User: A tyrosine juts from a helix of my target, the Gcp-like domain-containing protein from Candidatus Magasanikbacteria, and meets the first helix of an 84-residue minibinder.

Target: MKFLLINTSAFDVISLSLFDETTRDDMRIVAHNRELLQSIDTFFTEHGIANTEIGGVMVVVGEGTFTSTRLAVTVANTFAYVQKIPLLPISKEQTNDPQALLPLLLEQPVGRYISATYSAPPSINMTKK

Starting binder: SIKEMKKDLKKFMEEQANFLIKNEKRAEKVVEKMLEKNSKKLASFSDDSDESDFREFALELALDFIEDLADVVEEEEEEARRNN

In silico complex, binder last:
């Protein structure tokens, strides 16, 4: 079972990771964010992976342009919806070790999508009010 | 059921269009256009159809939809630049 990490936080760069508990393969492409879907298709084809073989998606939020983040989130939401798989928004810093976040990803309820109503990453602080 | 899956797909598409596209009428139109373009294929699925076949189709439709969404967003950004 493989997991997809989508990182469009750097301008004109699409960074993708395909990983499991022990392995990680990365692809970094200088490309406009509109090319995100094409980049994912290329990445999967090069690894012999079908769209249905992805067991969860991580997507970077809180960095990059407002539009690039919303497009990346929309792509991630779509994979989560169609494949009925969990989805986790993460920070740019958390891309350094996505395997450490797999337990958290797998705890996410299927059918819950990321609201990127704001560019900020999800808050982990408990609400005081 | 396939009937509920079609309803869920339409709702999901509407939610993504409204999230990504600023102009409400354009968001509605892109969803309507996608459903109309795929209306025969959607109608070919009945409650007797294999749900996994529908999910495969829904994935391809949703990915095609994202391309249409991106086109509309680029048009909105171009118009914003011209109007300044």
């Amino acid at each position: 079972m493989k997991f997809l990490l989508i990182n469009t936080s750097a301008f004109d760069v699409i960074s993708l990771s395909l990983f499991d508990e022990t392995t990680r393969d990365d692809m970094r492409i200088v490309a406009h964010n509109r090319e995100l879907l094409q980049s994912i298709d290329t990445f999967f084809t090069e690894h012999g992976i079908a769209n249905t073989e992805i067991g969860g998606v991580m997507v970077v939020v809180g960095e990059g342009t407002f539009t690039s983040t919303r497009l990346a989130v929309t792509v991630a939401n779509t994979f989560a919806y169609v494949q009925k798989i969990p989805l986790l928004p993460i920070s740019k810093e958390q891309t350094n070790d996505p395997q450490a976040l797999l337990p958290l990803l797998l705890e996410q309820p299927v059918g819950r999508y990321i609201s990127a109503t704001y560019s900020a990453p999800p808050s982990i602080n408990m609400t005081k009010k | 059921s396939i009937k509920e899956m079609k309803k869920d797909l339409k709702k999901f598409m509407e939610e993504q269009a409204n999230f990504l596209i600023k102009n409400e009428k354009r968001a509605e139109k892109v969803v309507e256009k996608m459903l109309e373009k795929n209306s025969k294929k959607l109608a070919s699925f009945s409650d007797d159809s294999d749900e996994s076949d529908f999910r495969e189709f829904a994935l391809e439709l949703a990915l095609d939809f994202i391309e249409d969404l991106a086109d509309v967003v680029e048009e909105e950004e171009e118009e914003a630049r011209r109007n300044n």

How do they fit together?

Reply: That tyrosine is the target's Y81, surrounded by binder residues D8, L9 and F12. Binder helix 1 continues toward the target's R70, while helix 3 lies against its L37, T78 and V82 and forms salt bridges with its R34. All structures and outcomes here are computed predictions of the interface, with no experiment behind them. Each round mutates the template, meaning the best design so far.

User: Binder L63 rests on target L37, and binder E77 hydrogen-bonds to target T67. Does the L63V, E77Y variant bind more tightly than the template?

Reply: No, predicted binding is weaker. V63 still meets L37, but Y77 finds no lasting partner. Either the smaller hydrophobic side chain or the lost hydrogen bond could be responsible. The starting design remains the template.

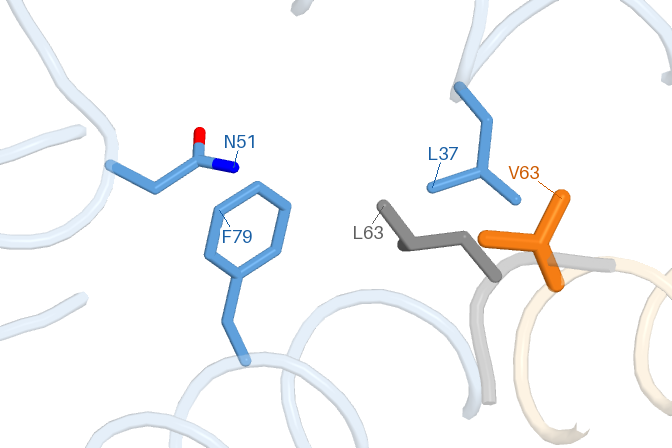
L63V near target L37, N51 and F79, with the old side chain gray, the new one orange and target residues blue. The close-ups each come from a single predicted structure, whose polar contacts are dashed; the text counts only contacts that most of the models share.

User: Binder F12 touches target N77, T78, Y81 and Y113, and binder I66 touches target L37, V75 and T78. Is F12L with I66K favourable or unfavourable for binding?

Reply: Strongly unfavourable in the prediction. The binder has no reliable placement, so there are no new contacts to read. Losing a broad aromatic face and putting a charge into a largely nonpolar patch are both plausible causes.

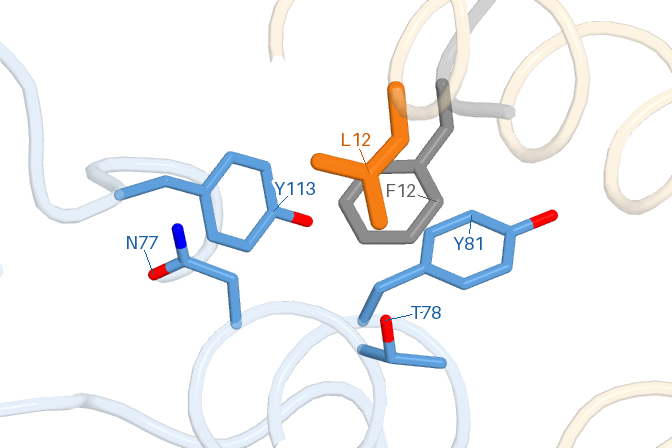
F12L among target N77, T78, Y81 and Y113.

User: Binder L9 leans on target Y81 and hydrogen-bonds to it through the backbone, while I66 covers the patch around target L37. Is the L9E, I66A variant tighter or looser than the template?

Reply: It is predicted to be much looser, again with no dependable bound arrangement. Both mutations strip away hydrophobic surface, which probably matters, though their effects cannot be separated.

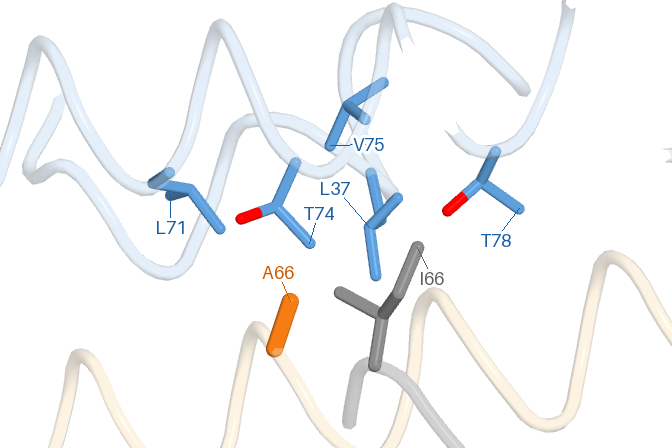
I66A beside target L37, L71, T74, V75 and T78.

User: Binder L20 sits against target R70 and L71. Does L20F improve binding?

Reply: No, modelled binding declines sharply. F20 contacts target R70 and T74 and makes a backbone hydrogen bond to R70, but it leaves L71. Binder I66 also reaches T74. A rigid ring may fit this spot poorly despite the added contacts.

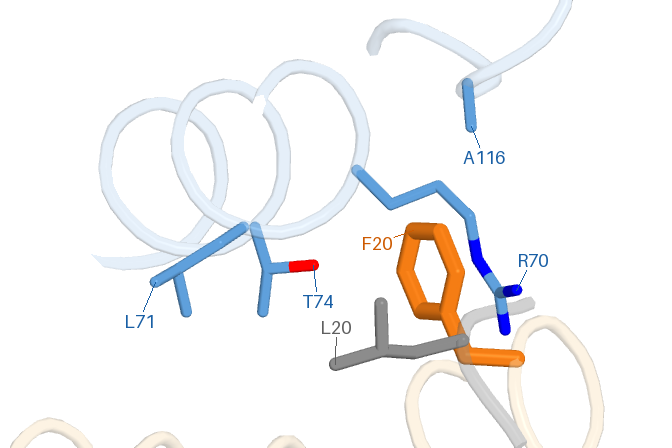
L20F with target R70, L71, T74 and A116.

User: Binder A62 only grazes target T78 and V82, and L63 rests on target L37. A62I with L63F: keep or toss?

Reply: Keep; predicted binding improves, and this becomes the template. I62 presses on target T78 and Y81, F63 spans target L37, T78 and F79, and binder I66 picks up target T74. The larger side chains seem to fill spare room along the target helix, but neither can take the credit alone.

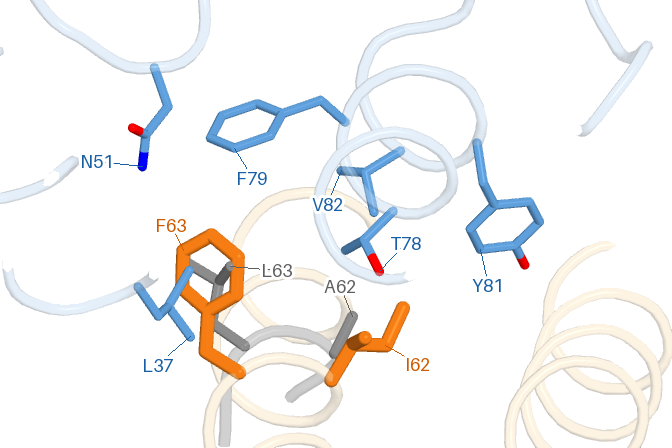
L63F and A62I facing target L37, N51, T78, F79, Y81 and V82.

User: Binder D8 touches target Y81, and binder R55 brushes target V82 and K84. Would ordering D8E with R55K give me a better binder?

Reply: No, the prediction is an equivalent binder, so the template stays. E8 makes a backbone hydrogen bond to Y81, K55 remains peripheral, and binder E15 gains a hydrogen bond to target Y113. Both mutations preserve charge at the rim, which may be why they are tolerated.

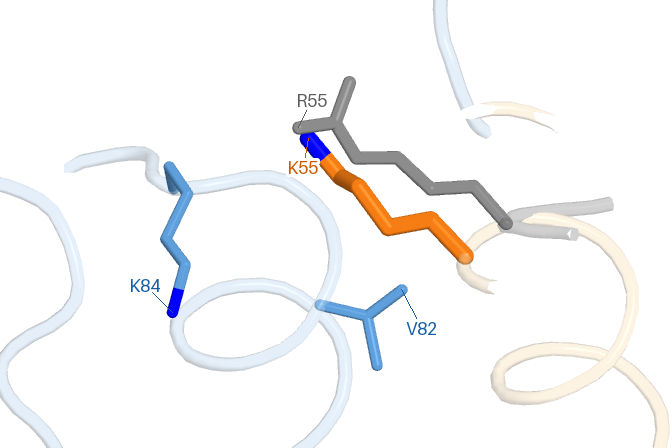
R55K near target V82 and K84.

User: Binder F19 lies on target R70, V73 and S115, with a backbone hydrogen bond to R70, and R55 still skims target V82 and K84. Does F19H with R55E bind more tightly?

Reply: No, computed binding is far weaker. H19 gives up those partners to touch target A116 and hydrogen-bond to its backbone, while E55 only brushes V82. The polar ring probably replaces phenylalanine's packing poorly, although the charge reversal may contribute.

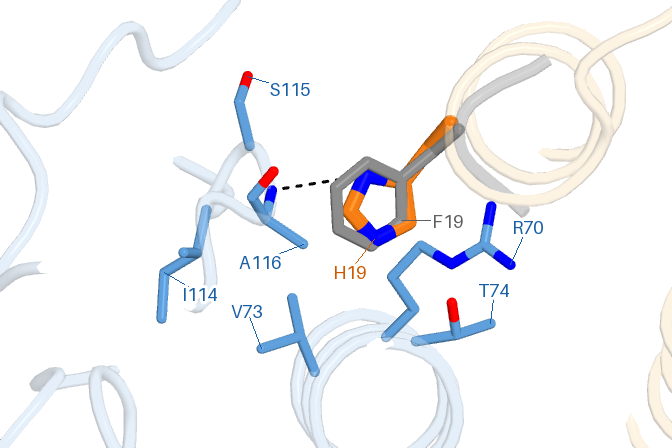
F19H amid target R70, V73, T74, I114, S115 and A116.

User: Binder L20 now contacts target R70, L71 and T74, with R55 still at the edge by target V82 and K84. Is L20V with R55Q favourable or unfavourable?

Reply: Unfavourable, as modelled. V20 keeps only R70 and Q55 grazes V82, while binder A70 gains contact with target L71. Valine looks too short to span this patch, though its effect is not isolated.

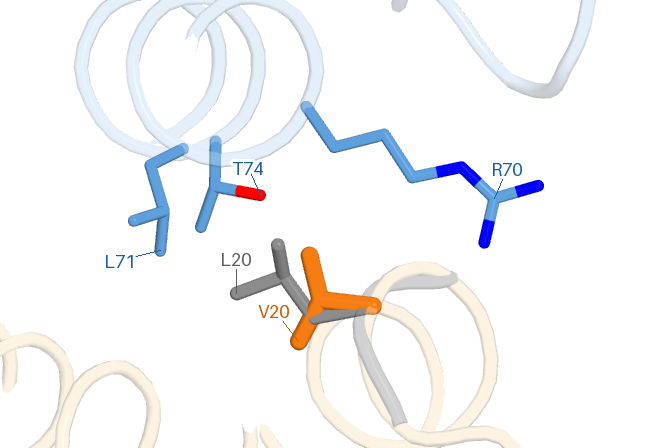
L20V opposite target R70, L71 and T74.

User: Binder F63 covers target L37, T78 and F79. Is F63V tighter or looser than the template?

Reply: Much looser, by prediction. V63 reaches only L37; binder L59 also loses target N51, and binder I66 loses target V75. This single mutation suggests that bulk at position 63 both fills the site and helps seat its neighbours.

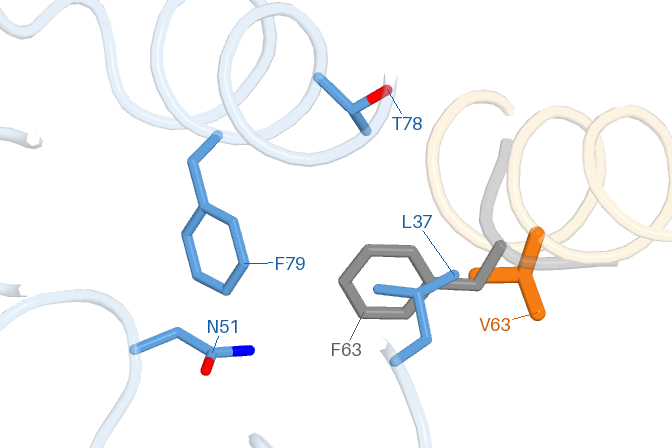
F63V beside target L37, N51, T78 and F79.

User: With binder L20 against target R70, L71 and T74, does L20M improve binding?

Reply: Yes, predicted binding improves, and M20 joins the template. It lies on target L71 and T74, while binder E77 stops packing against target T67. The contacts alone do not explain the gain. Perhaps a flexible, unbranched chain settles here more comfortably than a branched one or a ring.

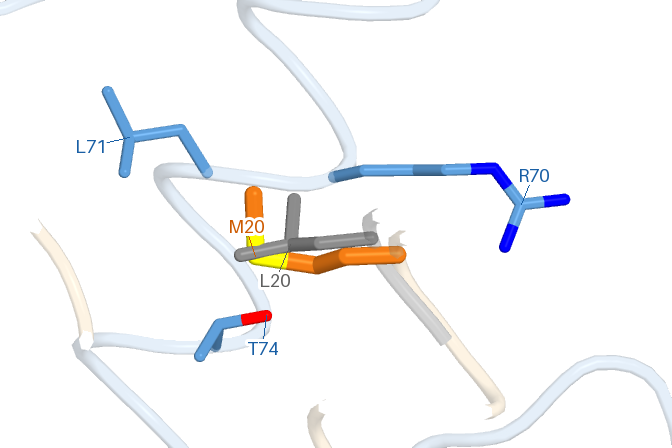
L20M with target R70, L71 and T74.

User: In this template, binder L9 makes a backbone hydrogen bond to target Y81. L9Y: keep or toss?

Reply: Toss; modelled binding worsens greatly. Y9 keeps that bond and binder I66 gains target T78. However, binder R55 loses target V82, and target R34 loses both its salt bridge with binder E67 and its contact with binder A70. The ring may shift how the binder's helices sit, with effects far from the mutation.

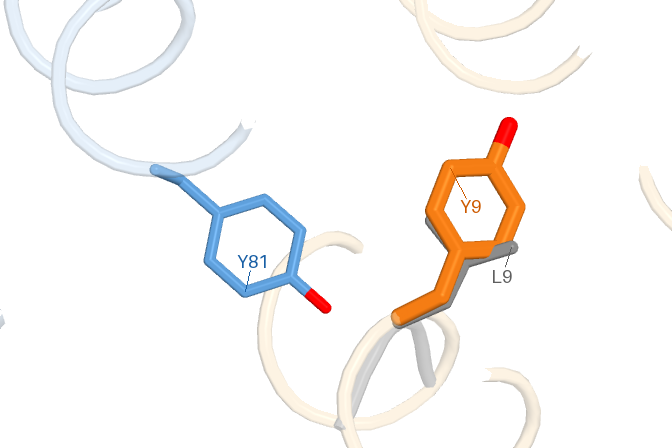
L9Y next to target Y81.

User: Binder E15 lightly touches target Y113, and M20 rests on target L71 and T74. Would ordering E15Q with M20H give me a better binder?

Reply: No, a much worse one is expected. Q15 has no persistent contact. H20 touches target R70, bonds to it through the backbone and hydrogen-bonds to T74, but leaves L71. As with phenylalanine, a ring may be the wrong shape here, though E15Q could share the blame.

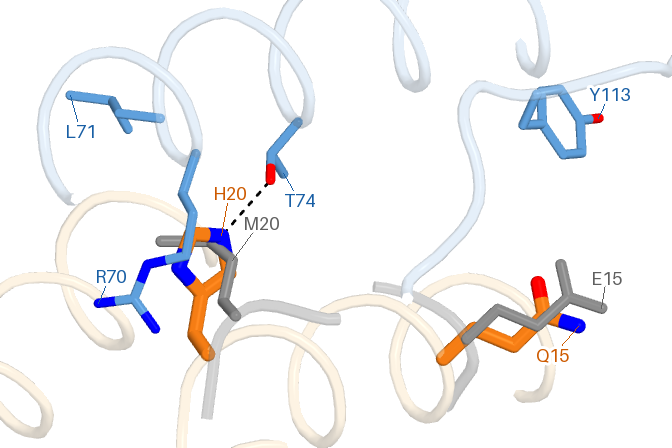
M20H and E15Q with target R70, L71, T74 and Y113.

User: Binder I62 presses on target T78 and Y81. Does I62V bind more tightly?

Reply: No, predicted binding is weaker. V62 holds T78 but loses Y81, and binder R55 slips off target V82. Isoleucine's extra carbon apparently provides the reach to the tyrosine.

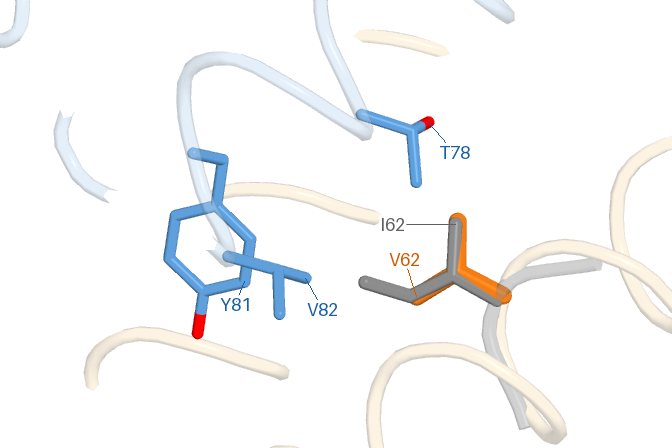
I62V near target T78, Y81 and V82.

User: Binder A70 touches target R34. Is A70L favourable or unfavourable?

Reply: Favourable in the prediction, so L70 enters the template. It bridges target R34 and L71, and binder E67 gains a backbone hydrogen bond to R34. Leucine probably covers nonpolar surface that alanine leaves open, including the arginine's hydrocarbon stem.

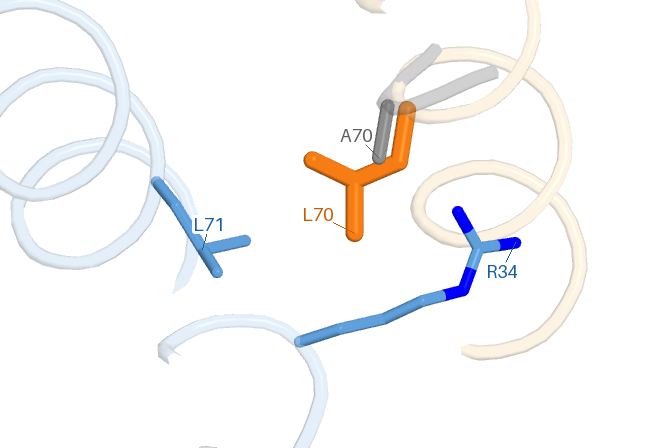
A70L beside target R34 and L71.

User: Binder I21, in a loop, scarcely reaches target R70. Is I21V tighter or looser?

Reply: Neither; predicted affinity about matches the template, which stays as it is. V21 is just as marginal, and binder F19 adds a contact with target A116. So little of this side chain meets the target that trimming it likely costs little.

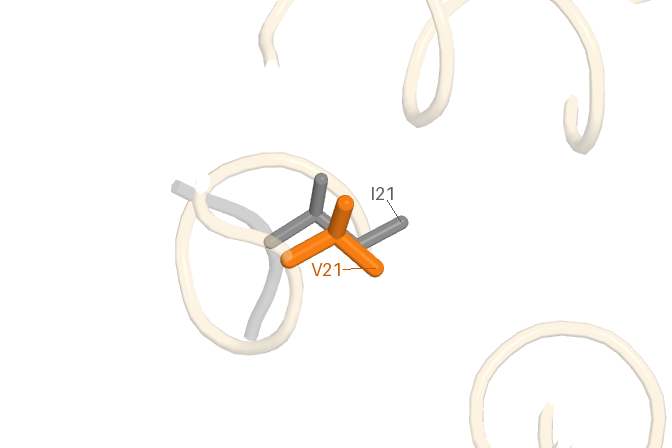
I21V, with no target residue close enough to be drawn.

User: Binder L9 lies against target Y81 and retains its backbone hydrogen bond. Does L9W improve binding?

Reply: No, computed binding declines steeply. W9 keeps both interactions, binder D8 hydrogen-bonds to Y81, and binder K22 reaches target F66. Yet binder F63 loses target F79, and binder E67 loses its backbone bond to target R34. As with tyrosine, a large ring here seems to unsettle helix 3.

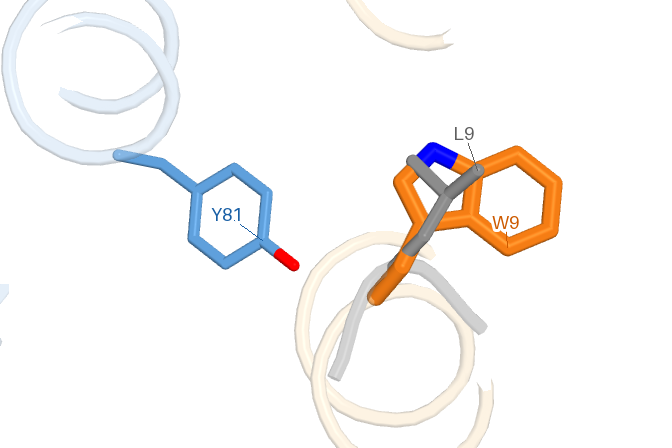
L9W next to target Y81.

User: Which design comes out best overall?

Reply: The one carrying L20M, A62I, L63F and A70L. It is predicted to bind far better than the start, and its interface is modelled with confidence.

Final binder: SIKEMKKDLKKFMEEQANFMIKNEKRAEKVVEKMLEKNSKKLASFSDDSDESDFREFALELIFDFIEDLLDVVEEEEEEARRNN

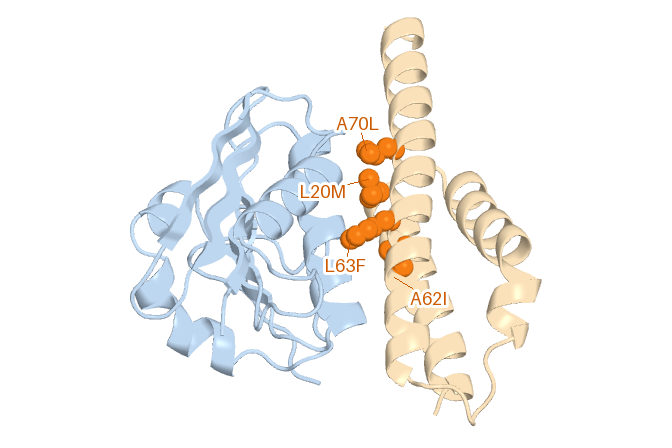
The whole final complex, with the target pale blue, the binder pale orange and side chains that differ from the start as orange spheres.

User: What does this target want from a binder?

Reply: The predictions favour two helices with well-fitted hydrophobic faces. On binder helix 3, that means isoleucine at 62 reaching target T78 and Y81, phenylalanine at 63 across target L37, T78 and F79, isoleucine at 66 on target L37 and T74, and leucine at 70 between target R34 and L71. Beside them, the binder's acidic E67, D71 and E74 form salt bridges with R34, though no round tests them directly.

On binder helix 1, they favour leucine at 9 against target Y81 and flexible methionine at 20 over target T74. Binder F12 by target Y81 and Y113, and binder F19 by target R70 and V73, look worth keeping aromatic and nonpolar, although they, like I66, are only mutated alongside other positions.

The predictions argue against rings at binder positions 9 and 20, shortening 62 or 63 to valine and, less certainly, small or polar replacements elsewhere on the hydrophobic face. Conservative mutations at peripheral positions 8, 21 and 55 make little difference, and extra hydrogen bonds do not appear to make up for lost hydrophobic fit.